Side-chain variants of a minibinder against a Mycoplasma Sua5 family protein

The target is a Sua5/YciO/YrdC/YwlC family protein from an unclassified Mycoplasma.

Target sequence: MNNDKYKDIIICSTDTVCGIGGPVNNETLELLYELKHRPKNKKIMILVGSLEQAQSFPQWNQKATDLAKEKWPGGVSVVINNQGFRMPNCPLLQAYLIANGPIYMSSANISGEAVLTLQEVSNVFPQVTNIYDFCTPSGKPSDIYNLDTGEVIIRNK

Starting binder sequence: MTDSQRFLQSYKKVMAKAIKKVKKGKMSEESMEKFVDFPDVLEAELEKTGDPELVKREKKEAEEVLNFLEKLFEKVKKKLEKLGIKPGENN

The two are predicted to dock like this:
Amino acid sequence: MNNDKYKDIIICSTDTVCGIGGPVNNETLELLYELKHRPKNKKIMILVGSLEQAQSFPQWNQKATDLAKEKWPGGVSVVINNQGFRMPNCPLLQAYLIANGPIYMSSANISGEAVLTLQEVSNVFPQVTNIYDFCTPSGKPSDIYNLDTGEVIIRNK
Amino acid sequence: MTDSQRFLQSYKKVMAKAIKKVKKGKMSEESMEKFVDFPDVLEAELEKTGDPELVKREKKEAEEVLNFLEKLFEKVKKKLEKLGIKPGENN
């Protein structure tokens, strides 16, 4: 039976790397772990199109707001209460997020493999038919500011 | 499909969803500002095609869509104000 279980999964370009994601719910997470062969104990980032969307999450607090006002939009992920968040510097993707809501988003590659272009990602994940081109990726993943631990991971920015 | 064709399709899908959200009264005034510059954003992207007739046509359509979205937003805003509600409240 083809109910198209991947119907709500999207592949898109972002300001950092191409991503694969979908609505913030448990079904999306399970599909993303399956598609990417990602260990289920690894969290997946949430993309937001505005600070208001980030502030709507129960994990969010004032420390995260202060950092986001300094760093967002851009290639910086904020981890707070064991959940990562990012506002991409990609106007059309921000508009998508405003219109559709925040989404889980992971890099569009099989876990442990190299970052792919949008054309290459479409061939690796043929199950996903919702494909968007929002902007040209830099090719570099985001930096991670973990407010729970104080750790900062710079990923070749 | 070319990168510019896919960008244009993506833009149109985003705008269709934005129109739906405005119709529901769930688009805030602040969020509407995300859309104001899109005719220029679309123009800049489509200039990469080197097809000036495409750029001219699609920019004109984008300006018409933005004008429609703004008029729709104002119509819905006026309706909500009569009920004491701001657009996007509880979005």

Every structure and binding outcome described here is computed rather than measured.

The mutation A18K, in the binder's first helix, comes out far behind the starting design in the prediction, so that design remains the reference, the best so far. Binder A18 only grazes target A99, yet with lysine there the binder has no reliable placement. The alanine probably lies too close to the target to be exchanged for a long, charged side chain.

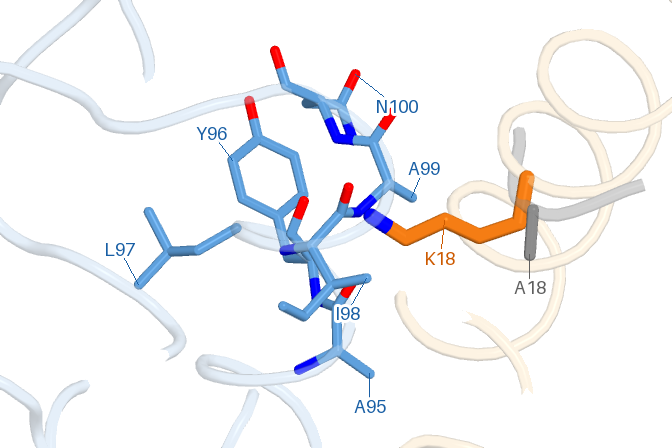
A18K overlaid on the reference pose near target A95, I98 and A99, with the old side chain in gray, the new one in orange and target residues in blue. Each close-up shows one of several predicted models, with close polar atoms joined by dashes; some don't hold up in repeat predictions, and the text doesn't count them.

A18E puts the opposite charge at the same position and also falls far behind. Again, no dependable complex is predicted. Since both charges fare badly, the likely trouble is added bulk or the burial of any charge beside target A99.

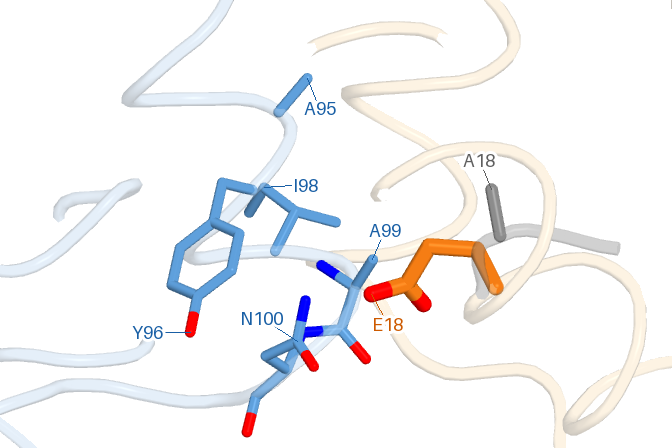
A18E overlaid on the reference pose, with target A95, I98, A99 and N100.

With S10M, also in the first helix, the prediction puts the mutant well behind the reference. Binder S10 rests against target Y132 and F134 and hydrogen-bonds to the backbone of D133. Methionine keeps the aromatic neighbours and reaches target Y96, but the hydrogen bond disappears, and binder K13 loses contact with target Y132. The extra nonpolar contact apparently cannot repay those losses.

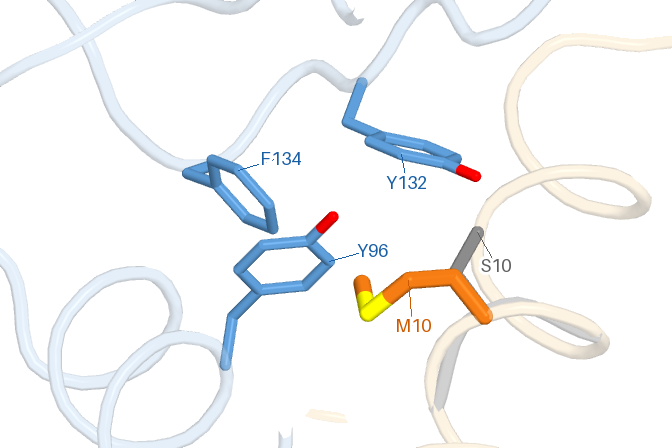
S10M among target Y96, Y132 and F134, with the reference binder overlaid on the mutant's pose.

The first-helix mutant V14K ends up behind by a wide margin. Binder V14 sits against target L92, A95 and Y96, a largely nonpolar helical surface, whereas the lysine mutant cannot be placed with confidence. A charged group here would probably have to shed water without finding a compensating partner.

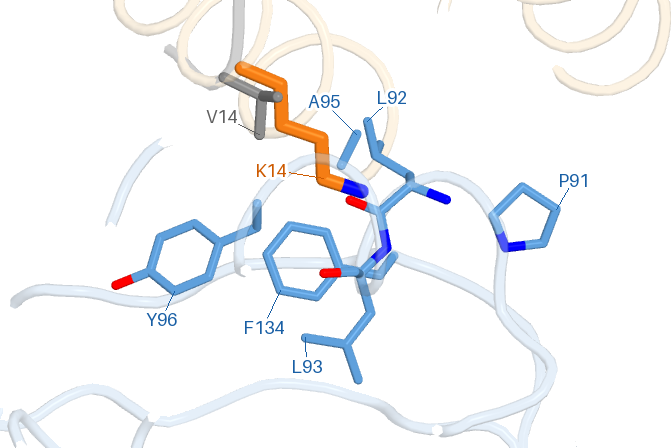
V14K overlaid on the reference pose, facing target L92, A95 and Y96.

S31G, in the binder's second helix, comes out far ahead in the prediction and becomes the reference. Serine and glycine alike make only glancing contact with target I98. Elsewhere, binder K13 gains a hydrogen bond to the backbone of target I131, while binder S10 loses its packing against target F134. These changes do not clearly explain so large a gain. One possibility is that removing a hydroxyl beside the nonpolar I98 lets the surfaces settle together more easily.

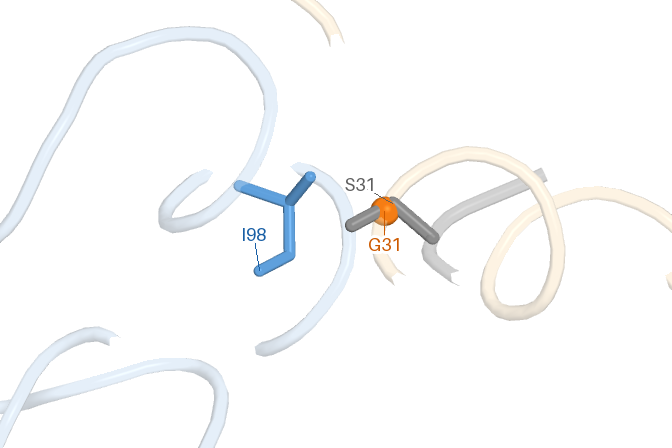
S31G beside target I98.

Made on this G31 background, S10N lands far behind. The reference serine touches target Y132 and bonds to the D133 backbone, but asparagine leaves the binding mode uncertain. Asparagine can also form hydrogen bonds, so polarity alone seems insufficient. The short reach of the serine hydroxyl may be what suits this site.

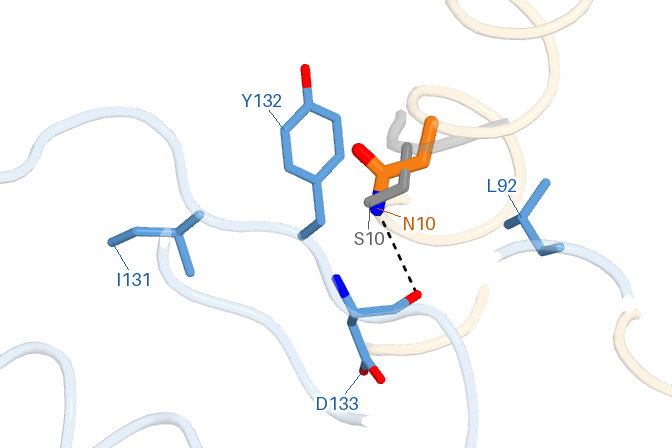
S10N with target I131, Y132 and D133.

The prediction places S10W a long way behind as well. In place of the serine's contacts with target Y132 and D133, there is no trustworthy arrangement to inspect. Tryptophan can pack well against aromatic residues, but its large ring probably does not fit where the binder approaches the target backbone so closely.

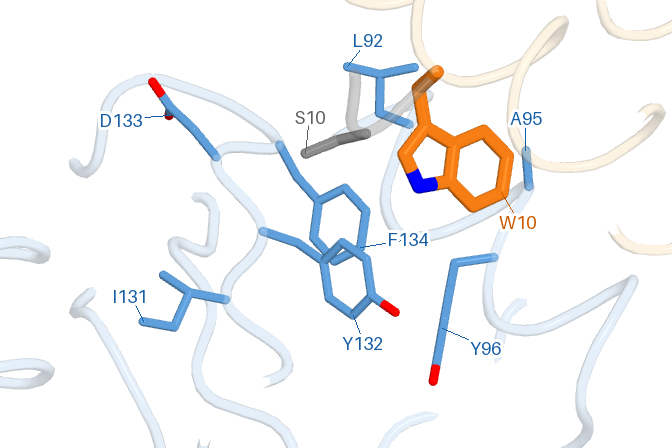
S10W near target Y96, Y132, D133 and F134.

V14W brings tryptophan one turn further along the helix and comes out far behind the reference. The valine's fit against target L92, A95 and Y96 gives way to an unresolved binding mode. Together with V14K, this suggests that the position needs a compact side chain, and that being hydrophobic is not enough.

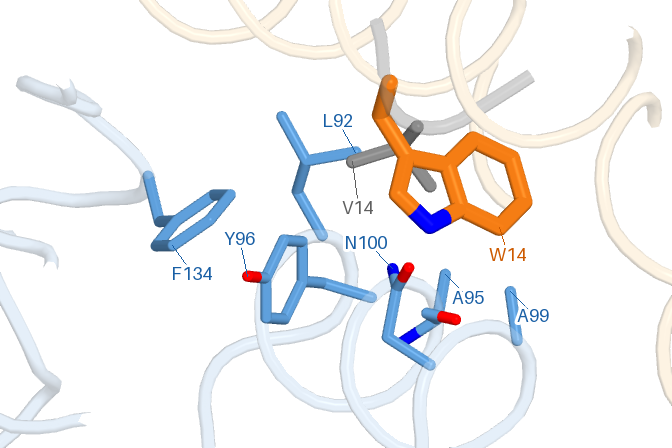
V14W facing target L92, A95 and Y96.

In the second helix, F38G drops the design far behind in the prediction. Binder F38 covers target P91, L92 and A95, and without its side chain no convincing complex emerges. Glycine presumably leaves this nonpolar patch uncovered, and its flexibility may also weaken the helix.

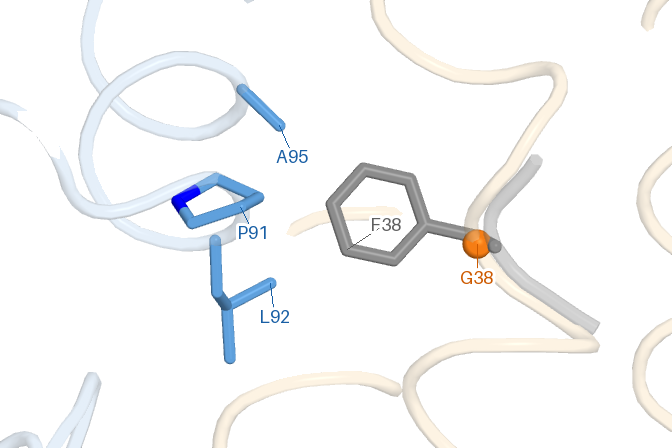
F38G overlaid on the reference pose, with target P91, L92 and A95.

At the same position, F38L comes out ahead, and the reference now carries both G31 and L38. Leucine meets the same target residues as phenylalanine: P91, L92 and A95. Binder F7 gains contact with target D133, while binder K13 gives up its hydrogen bond to the backbone of target I131. Read alongside F38G, the result suggests that the patch needs hydrophobic cover, and that a smaller, branched side chain fits it better than a flat ring.

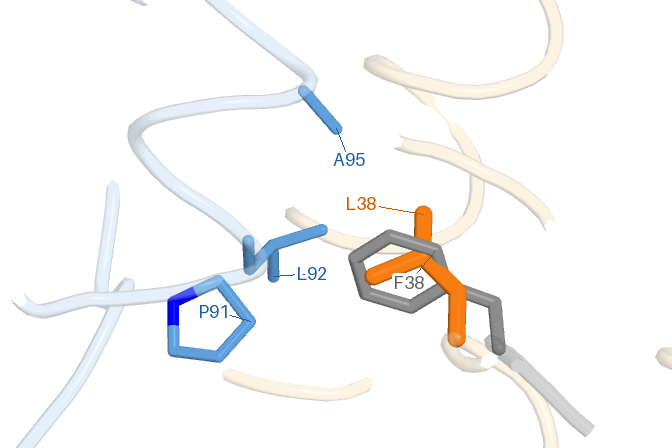
F38L against target P91, L92 and A95.

R6L, early in the first helix, comes out about level with the new reference and is not kept. Binder R6 lies against target I131 and D133, and leucine retains both while adding Y132. However, binder K17 loses a hydrogen bond to target N100, and binder E45 comes near the similarly charged target D133. The gains and losses may cancel, and the arginine's charge does not appear essential.

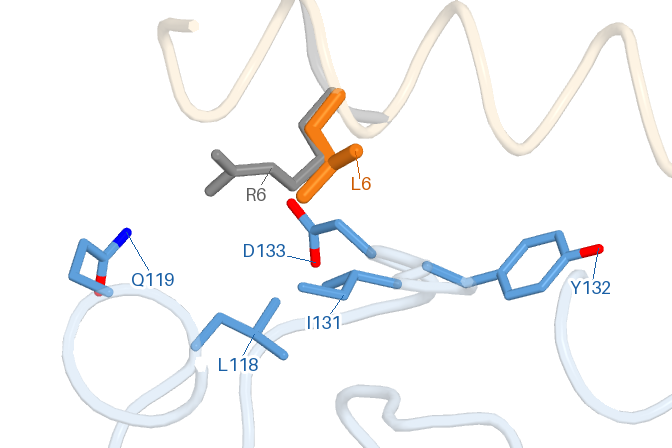
R6L beside target I131, Y132 and D133.

For S10E, the prediction is a mutant far behind the reference. Glutamate still touches target Y132 but lacks the serine's hydrogen bond to the D133 backbone. Other contacts rearrange: binder F7 leaves target D133, binder K13 leaves target Y132, and binder K17 moves from target Y96 to A99. Binder E30 picks up contact with target S50 and a hydrogen bond to the L51 backbone, evidently without making up the difference. A negative charge near target D133 may add to the cost, but the feature shared by methionine, asparagine, tryptophan and glutamate is that all are larger than serine.

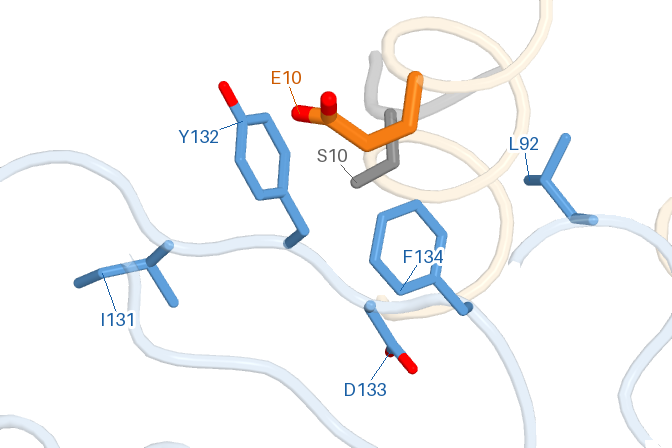
S10E near target Y132, D133 and F134.

The second-helix mutation F35R leaves the design behind by a large margin. Binder F35 lies against target A95 and I98. Arginine stays on A95 and hydrogen-bonds to its backbone, but loses I98, and the binder shifts on the target. The hydrogen bonds from binder K17 to target N100 and from binder K21 to the target I98 backbone disappear, as does the contact of binder F7 with target D133. The phenylalanine's nonpolar packing probably helps hold both helices in register.

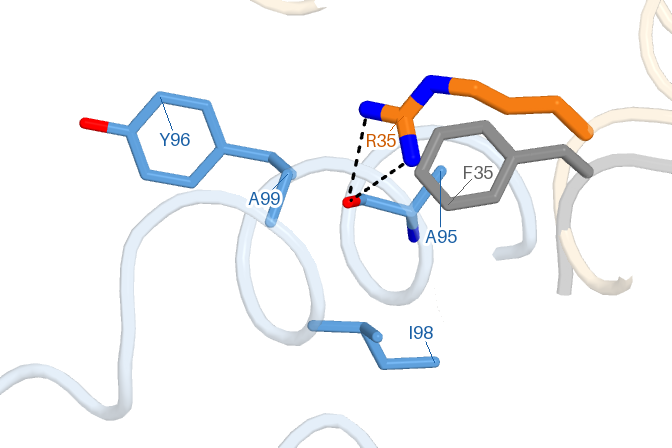
F35R with target A95, Y96, I98 and A99.

K21R, late in the first helix, finishes neither clearly ahead nor behind, so the reference keeps its lysine. Either residue hydrogen-bonds to the backbone of target I98 and rests against A99, although in the mutant binder E45 approaches the like-charged target D133. Both side chains are long, positive hydrogen-bond donors, which plausibly makes them interchangeable here.

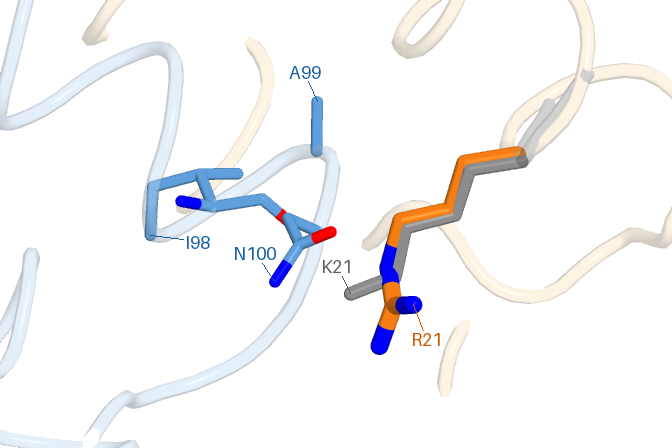
K21R beside target I98, A99 and N100.

E30Y, near the start of the second helix, draws roughly even in the prediction and is not carried forward. Binder E30 sits near target E52, a potentially repulsive pairing. Tyrosine removes that charge but makes no lasting contact with the target. The repulsion may be weak to begin with, perhaps because water screens it.

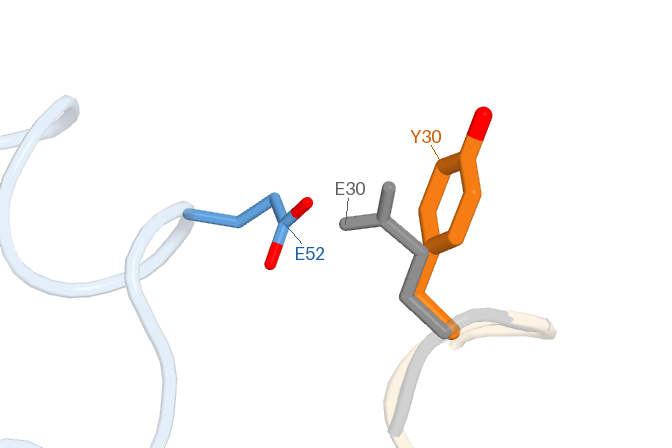
E30Y near target E52.

The best design of the series combines S31G and F38L, and it comes out far ahead of the starting design, with a confidently predicted interface.

Final binder sequence: MTDSQRFLQSYKKVMAKAIKKVKKGKMSEEGMEKFVDLPDVLEAELEKTGDPELVKREKKEAEEVLNFLEKLFEKVKKKLEKLGIKPGENN

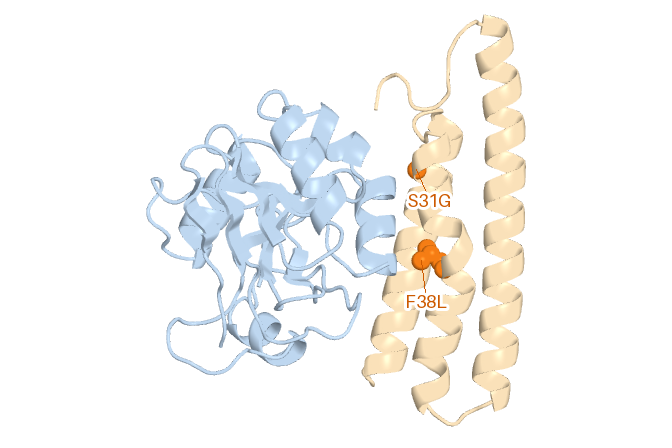
The final complex, with the target in pale blue, the binder in pale orange and the changed positions, G31 and L38, as orange spheres.

The predictions favor a binder that covers the target's helical surface from P91 to I98 with nonpolar side chains of fitting size. On the binder, this means a compact valine at 14, phenylalanine at 35 and leucine in preference to phenylalanine at 38. Binder F7, Y11, M27 and V41 extend that cover in the model, though no mutant tests them. Where the binder only brushes target I98 and A99, small residues are favored: glycine at 31 and alanine at 18.

Among the binder's polar positions, serine at 10 is strongly preferred, probably because it can bond to the backbone of target D133 in little space. Position 21 accepts lysine or arginine as a donor to the target I98 backbone, while leucine at 6 or tyrosine at 30 makes little difference to predicted binding. The changes to avoid are larger residues at 10, long charged ones at 14, 18 or 35, a bulky ring at 14, and loss of the hydrophobic side chain at 38.